# Mutating a helical minibinder against aminopyrimidine aminohydrolase

The target was a bacterial aminopyrimidine aminohydrolase, an enzyme of thiamine salvage. The site was a largely helical surface with charged, polar and hydrophobic side chains. Everything said here about structures and binding was computed, and none of it was measured.

Target sequence: MSYGKVFQLLKKTFINEWELYVNHDFIRKLSDSSLDEKHFLNYLIQDYLFLIQFSKAWSLAIVKADNLDEMKLCADTVNGLINFEMDLHVNLCHSYGISKKHLENAVEENKNIAYTRYVLESGYSGDFIDLITSLIPCVLGYGEIGKNLQNYKPSNIMYQKWIETYSGTEYQKLSKEVGELFDNSVKLRLGENFINTYKWGKIENKFKTAILLEIDFWGMALK

Starting binder, 87 residues: SDEEEERFAEAMETKRSLDARVERLLASGDGDDPDVQAELKEVLFELAQLSYSLWYVAKDRDDPALVRELYAAWRRAKRLQDELLDR

The predicted pose of the binder on its target:
Amino acid sequence: MSYGKVFQLLKKTFINEWELYVNHDFIRKLSDSSLDEKHFLNYLIQDYLFLIQFSKAWSLAIVKADNLDEMKLCADTVNGLINFEMDLHVNLCHSYGISKKHLENAVEENKNIAYTRYVLESGYSGDFIDLITSLIPCVLGYGEIGKNLQNYKPSNIMYQKWIETYSGTEYQKLSKEVGELFDNSVKLRLGENFINTYKWGKIENKFKTAILLEIDFWGMALK
Amino acid sequence: SDEEEERFAEAMETKRSLDARVERLLASGDGDDPDVQAELKEVLFELAQLSYSLWYVAKDRDDPALVRELYAAWRRAKRLQDELLDR
């Protein structure tokens, strides 16, 4: 199963919401180059700001981790966000005439704030599983989008570069490792019968909420 | 897998081509030329991204010398890129 057993179970439970997220109009229009570049640029600017907070959330996951294996994967993820994915956004924005300095001074829209602060609060007020659950839809959703689009060749070169990033071997390897982290961390803390724990209902609610925030984020980009 | 090995080999070949391009641009002596700076920014971005991706995939291989080489290549490309942006 792609990206692990716990993820696949949650995805199956919330398949309707998941499909709205990973097959959103934004993605469909990006895949065939019908997406207006103003919406893609708005997305890039907001996603850069999102990634700053997302990197902080993955850093908080290091703090919340219970063993070195968890810490190592979280640290690799922080490194990839800061030193690989954010550089992509800077480079793509530069292609549209937007400097790194302008990105750093951009203002978060309300849907961006809602999503990043939900994720951060999950870590501040909860445990490792609360935080990781809220982080999962972004990482694995983008992994699934990238895999689904890997054979698409949109005529817009910026859209093709975006697809290549998330369909690439590095991002797919990260996605598999994050899914494995989720499986292992749930097993470690809740055991093999994790579905029947008090915590499982909370995991389901956080996973669903993060999906809904992803859908809102795409909608925000289309305005 | 065989497909993953082919992708890795092709990416390594691309990395070597980008390395050579950076060396030519740095050796040109035209460091203040806007066209040279623009090309160098582009090539360094691609080299940094590719070196990171190769390093990340290579971590699971039993070739510690290659892993160290790719990490160093990534760090050098990032350092040069940062220096260029600060000018």

The starting design had no reliably predicted position on the target. Every mutation was made in the binder, and each mutant was built from and compared with the incumbent, the best design so far.

## 1. Positions 7 and 49

Arginine 7 to phenylalanine, in helix 1, was combined with glutamine 49 to aspartate, in helix 2. Neither original residue had assignable contacts. The mutant was predicted to bind more weakly and was dropped. Its placement was also uncertain, so contacts offered no explanation.

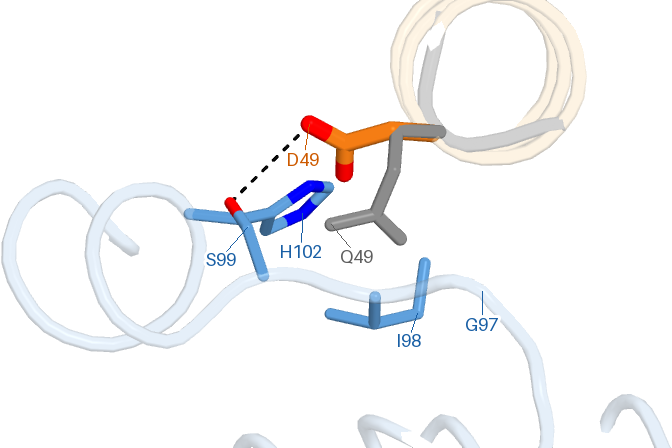
Glutamine 49 to aspartate near target Gly97, Ile98, Ser99 and His102, with the old binder overlaid on the new pose (old side chain gray, new orange, target residues blue). These views use one predicted model apiece and draw its polar contacts as dashes; the discussion ignores those that don't recur across predictions.

## 2. Positions 56 and 78

Tyrosine 56 to histidine, in helix 2, was paired with lysine 78 to glutamate, in helix 3. The partners of both were unknown. This mutant came out behind in the prediction and was discarded. It did not dock convincingly either, and neither mutation could be singled out.

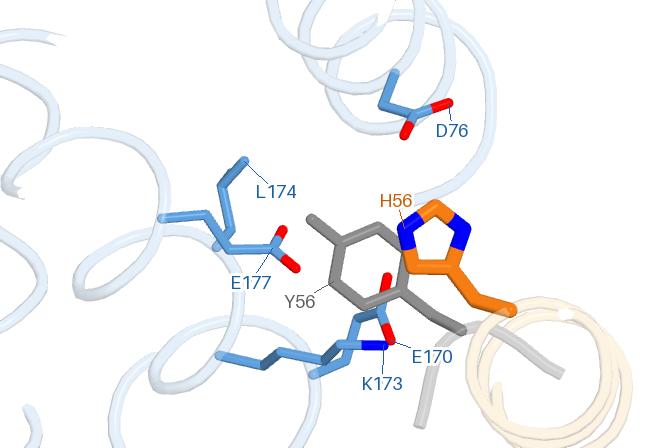
Tyrosine 56 to histidine, with target Asp76, Glu170, Lys173, Leu174 and Glu177.

## 3. Positions 41 and 59

The mutations were lysine 41 to arginine and lysine 59 to arginine, both in helix 2 and both at positions without established contacts. The pair was predicted to be beneficial and became the incumbent.

A credible pose emerged. Arg41 lay against target His94, while Arg59 formed a salt bridge with target Asp76, despite the nearby positive charge of target Lys173. Arginine's longer reach and flat guanidinium group may have helped, though the credit could not be divided.

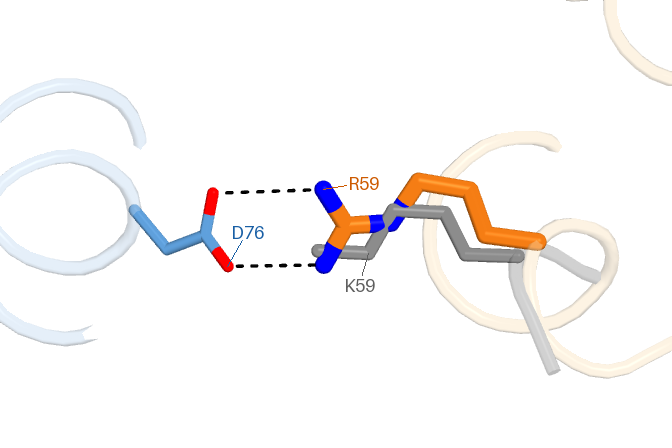
Lysine 59 to arginine, with target Asp76.

## 4. Positions 49 and 56

Glutamine 49 to isoleucine accompanied tyrosine 56 to phenylalanine. Gln49 had rested on target Phe84. Tyr56 had packed against target Asp76, Glu170 and Lys173 and hydrogen-bonded to Glu177.

The mutant was predicted to bind far more weakly and was set aside. The pose became uncertain again. Losing the tyrosine hydroxyl in charged surroundings was a plausible cause, but the branched isoleucine could also have been responsible.

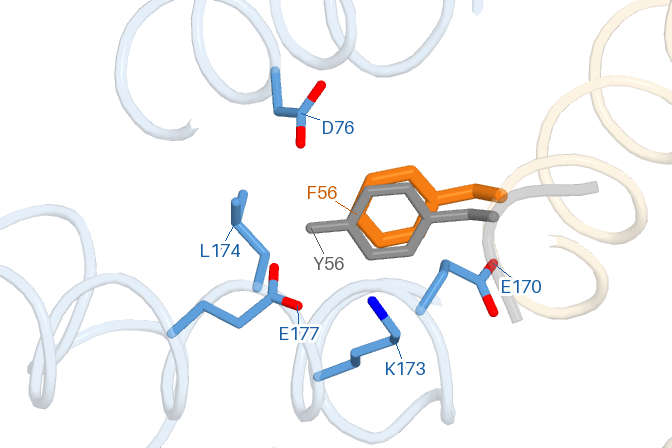
Tyrosine 56 to phenylalanine, with target Asp76, Glu170, Lys173, Leu174 and Glu177.

## 5. Position 55

Tryptophan 55 to glutamine changed a helix 2 residue that only grazed target Asn79. It was computed to be unfavorable and was not kept. No reliable pose remained, which so slight a contact hardly explained. The ring may have supported the binder's own fold.

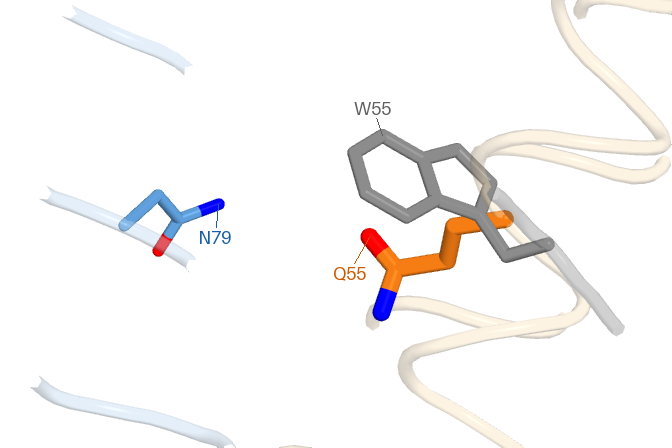
Tryptophan 55 to glutamine, with target Asn79.

## 6. Positions 83 and 85

Glutamate 83 to proline and leucine 85 to asparagine altered the end of helix 3, where neither residue touched the target consistently. The mutant came out ahead in the prediction, and both mutations were carried forward.

Neither new residue made a lasting contact, although binder Arg41 gained a hydrogen bond to target Asn91. Proline and asparagine both tend to interrupt helices, so a reshaped tail might have acted indirectly.

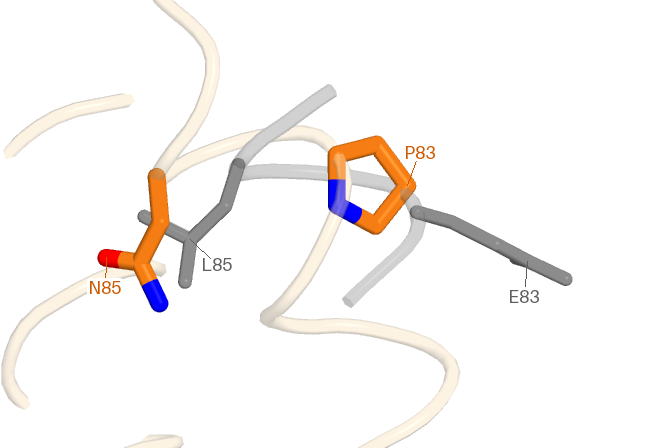
Glutamate 83 to proline and leucine 85 to asparagine, with no target residue close enough to draw.

## 7. Position 56

Tyrosine 56 to arginine replaced a ring that lay against target Asp76, Glu170, Lys173 and Leu174 and hydrogen-bonded to Glu177. The mutant was predicted to bind far more tightly and took over as incumbent.

Arg56 formed salt bridges with target Asp76, Glu170 and Glu177 while still packing on Glu170 and Lys173. A positive charge probably suited this acidic cluster better than a neutral ring. Elsewhere, binder Arg41 and the Leu84 backbone gained hydrogen bonds to target His94, and binder Asn85 settled against target Val90. Binder Val57 lost its packing on target Thr169.

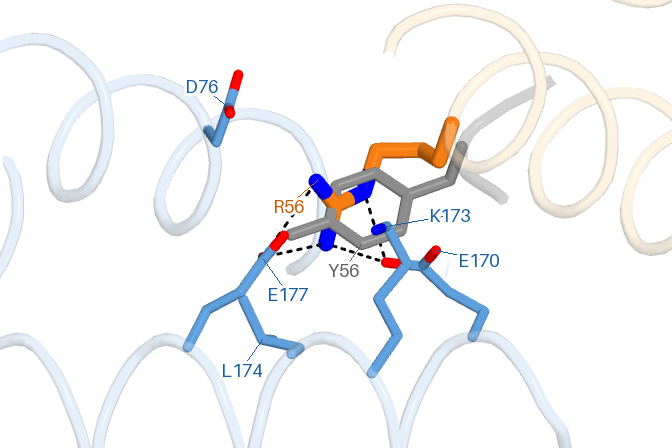
Tyrosine 56 to arginine, with target Asp76, Glu170, Lys173, Leu174 and Glu177.

## 8. Position 49

Glutamine 49 to arginine lengthened the side chain resting on target Phe84. The prediction put this mutant far behind, and glutamine stayed.

Arg49 still touched target Phe84 and added packing and a hydrogen bond with Thr165, but binder Arg56 lost its packing on target Lys173. A bulky, charged group with no salt-bridge partner may have fitted poorly mid-interface.

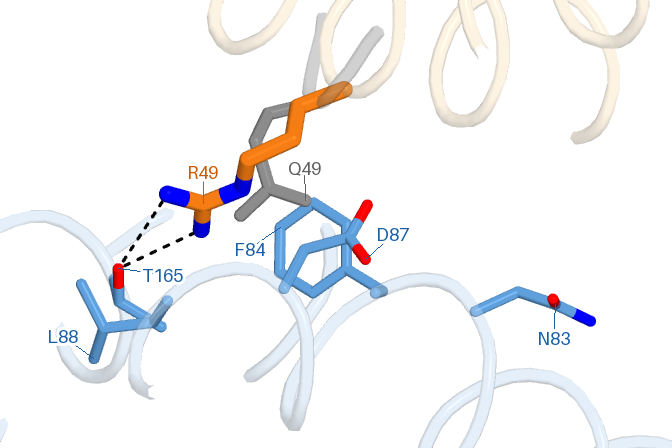
Glutamine 49 to arginine, with target Asn83, Phe84, Asp87, Leu88 and Thr165.

## 9. Positions 7 and 53

Arginine 7 to glutamate was combined with serine 53 to threonine, in helix 2. Arg7 had no persistent target contact, and Ser53 merely brushed target Thr169 and Glu170. The pair was predicted to be neutral, leaving the incumbent in place.

Glu7 also lacked a partner. Thr53 packed more fully on target Thr169 and Glu170, but the added methyl group brought no evident gain.

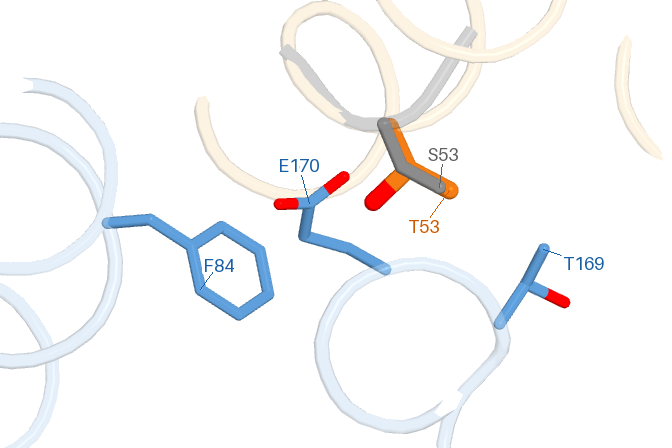
Serine 53 to threonine, with target Phe84, Thr169 and Glu170.

## 10. Positions 45 and 57

Phenylalanine 45 to threonine and valine 57 to histidine both fell in helix 2. Phe45 had covered target Asp87, Leu88 and Asn91, while Val57 made only glancing contact with target Thr169 and Lys173.

The combination was computed to be strongly unfavorable and was rejected. The binder no longer had a dependable placement. Losing the broad aromatic surface seemed the likelier cause, though crowding by histidine could not be excluded.

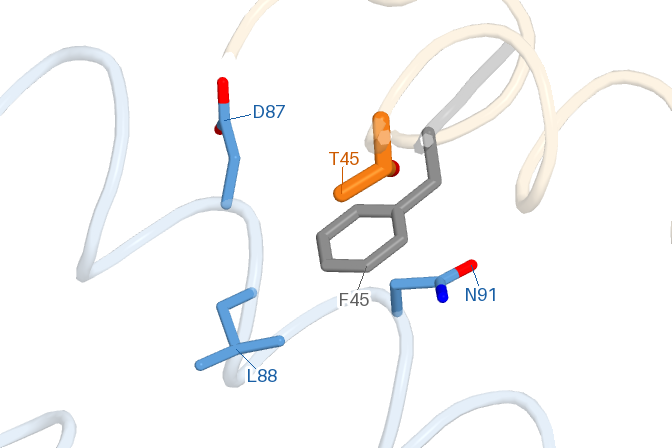
Phenylalanine 45 to threonine, with target Asp87, Leu88 and Asn91.

## 11. Position 85

Asparagine 85 to leucine restored the starting residue at a position now touching target Val90. This mutant was predicted to bind much more weakly, so asparagine remained.

Leu85 packed on target Val90 and His94 and made a backbone-to-backbone hydrogen bond with Lys100, while binder Arg56 lost its packing on target Lys173. The local contacts did not explain the setback. Asparagine may have better suited the tail's shape or exposure to water.

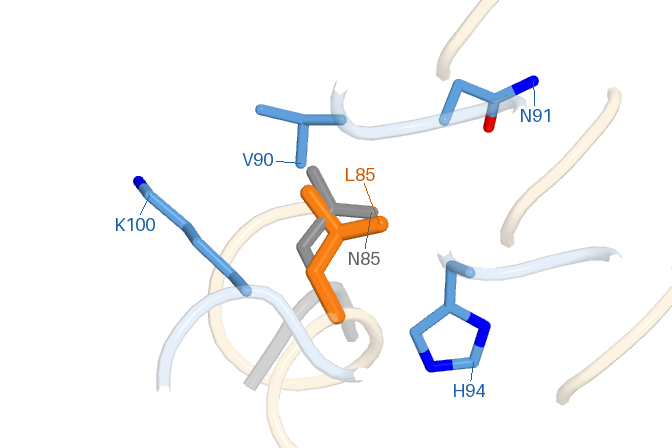
Asparagine 85 to leucine, with target Val90, Asn91, His94 and Lys100.

## 12. Position 71

Tyrosine 71 to tryptophan enlarged a helix 3 residue with no stable target contact. The mutation was computed to be favorable and joined the incumbent.

Trp71 only skimmed target Asn79 and Asn83, but binder Tyr52 gained packing on Asn83. The larger ring may have helped by bracing its neighbors.

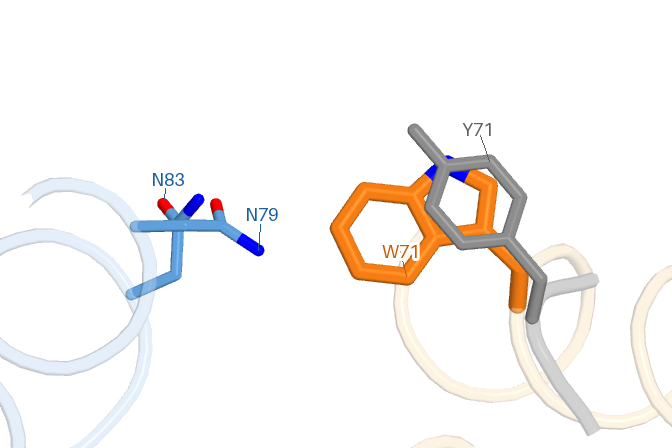
Tyrosine 71 to tryptophan, with target Asn79 and Asn83.

## 13. Position 41

Arginine 41 to leucine replaced a side chain that hydrogen-bonded to target Asn91 and His94 and lay against His94. It was predicted to be strongly deleterious and was not adopted.

Leucine kept the packing but could not supply those hydrogen bonds. Binder Glu42 also lost its bond to target Ser95, as did binder Tyr52 with target Asn79. Arginine's polar tip therefore seemed to help align the whole helix.

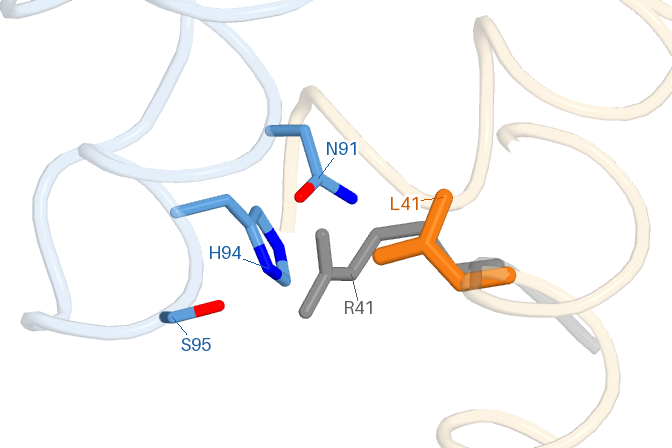
Arginine 41 to leucine, with target Asn91, His94 and Ser95.

## 14. Positions 49 and 85

Glutamine 49 to methionine was tested with asparagine 85 to leucine. Gln49 had contacted target Phe84, while Asn85 had touched target Val90 and shared a backbone hydrogen bond with Lys100. The mutant came out far behind in the prediction, and neither change was retained.

Those contacts survived, and Leu85 also reached target Asn91 and His94. However, binder Glu42 and Tyr52 lost their hydrogen bonds to target Ser95 and Asn79, respectively, and binder Phe45 lost its packing on target Asp87. Because Leu85 had already fared poorly alone, methionine's own effect remained unclear.

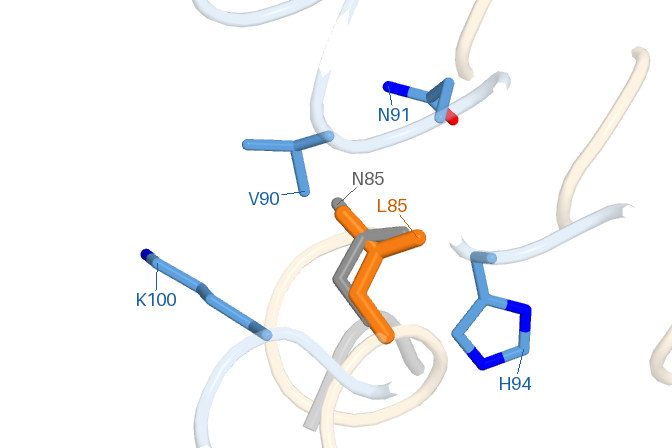
Asparagine 85 to leucine, with target Val90, Asn91, His94 and Lys100.

## 15. Position 42

Glutamate 42 to glutamine neutralized a helix 2 residue that hydrogen-bonded to target Ser95 and formed a salt bridge with Lys161. Predicted binding was essentially unchanged, and the incumbent stood.

Gln42 gave up the salt bridge but hydrogen-bonded to target Asn91 as well as Ser95. Binder Asp60 also no longer sat near the like-charged target Glu177. These gains and losses may have canceled.

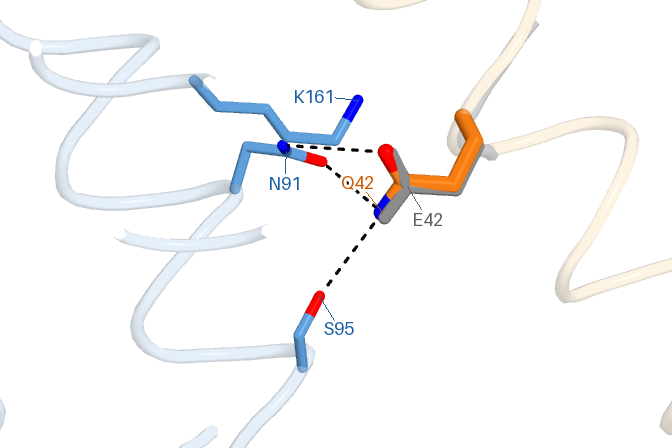
Glutamate 42 to glutamine, with target Asn91, Ser95 and Lys161.

## 16. Position 52

Tyrosine 52 to isoleucine changed a helix 2 residue spread across target Asn79, Gly80, Asn83, Phe84 and Glu170, with hydrogen bonds to Asn79 and the Gly80 backbone. The mutant was predicted to bind far more weakly and was abandoned.

Its pose could no longer be trusted. Isoleucine probably lacked the reach to fill the space over the target's glycine, and it had no hydroxyl for hydrogen bonding.

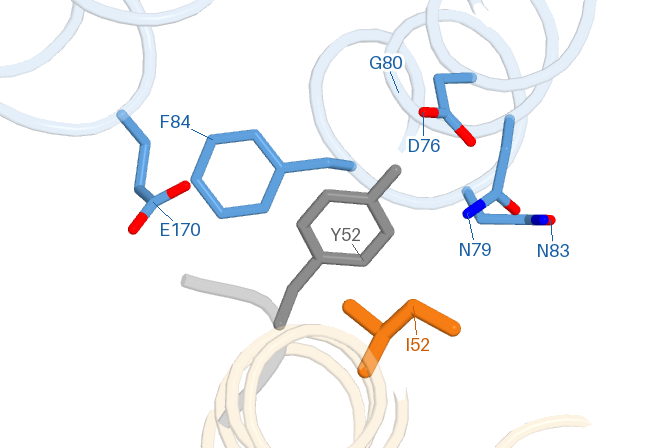
Tyrosine 52 to isoleucine, with target Asp76, Asn79, Gly80, Asn83, Phe84 and Glu170.

## The best design and what the target favored

Mutant 12 was the best overall, far ahead of the start in the prediction and with a confidently modelled interface. It carried the new residues Arg41, Arg56, Arg59, Trp71, Pro83 and Asn85.

Final sequence: SDEEEERFAEAMETKRSLDARVERLLASGDGDDPDVQAELREVLFELAQLSYSLWRVARDRDDPALVRELWAAWRRAKRLQDPLNDR

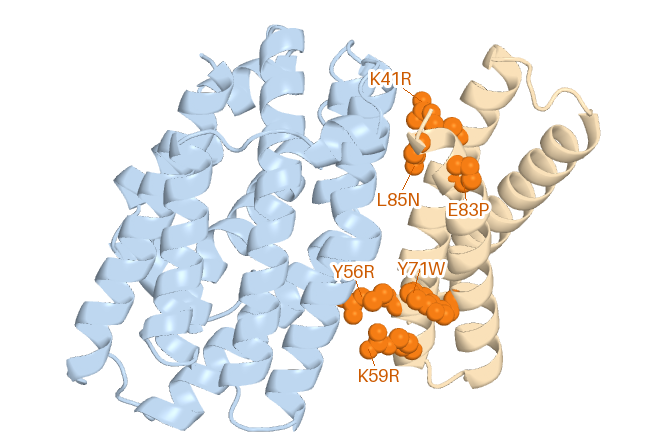
The final complex, with the target pale blue, the binder pale orange and side chains that differ from the start as orange spheres.

The predictions favored an interface carried by binder helix 2, with aromatic residues in its middle and arginines toward its ends. Tyr52 supplied a ring and hydroxyl over target Asn79 and Gly80, Phe45 covered target Leu88, and neutral Gln49 met target Phe84. Arg41 hydrogen-bonded to target Asn91 and His94, while position 42 accepted either glutamate or glutamine. At the other end, Arg56 engaged target Asp76, Glu170 and Glu177, supported by binder Arg59 on target Asp76 and binder Asp60 on target Lys173.

In helix 3, Trp74 packed on target Asn83 and Lys78 paired with target Asp87, though neither was tested alone. The binder's tail made backbone hydrogen bonds to target His94 and Lys100. Tryptophan was preferred at binder positions 55 and 71, and asparagine at 85, despite their modest contacts.

The predictions argued against leucine at binder positions 41 and 85, arginine at 49, glutamine at 55, isoleucine at 52 and, less certainly, a small residue at 45. They favored matching each side chain to the local charge and shape of the target over simply adding contacts.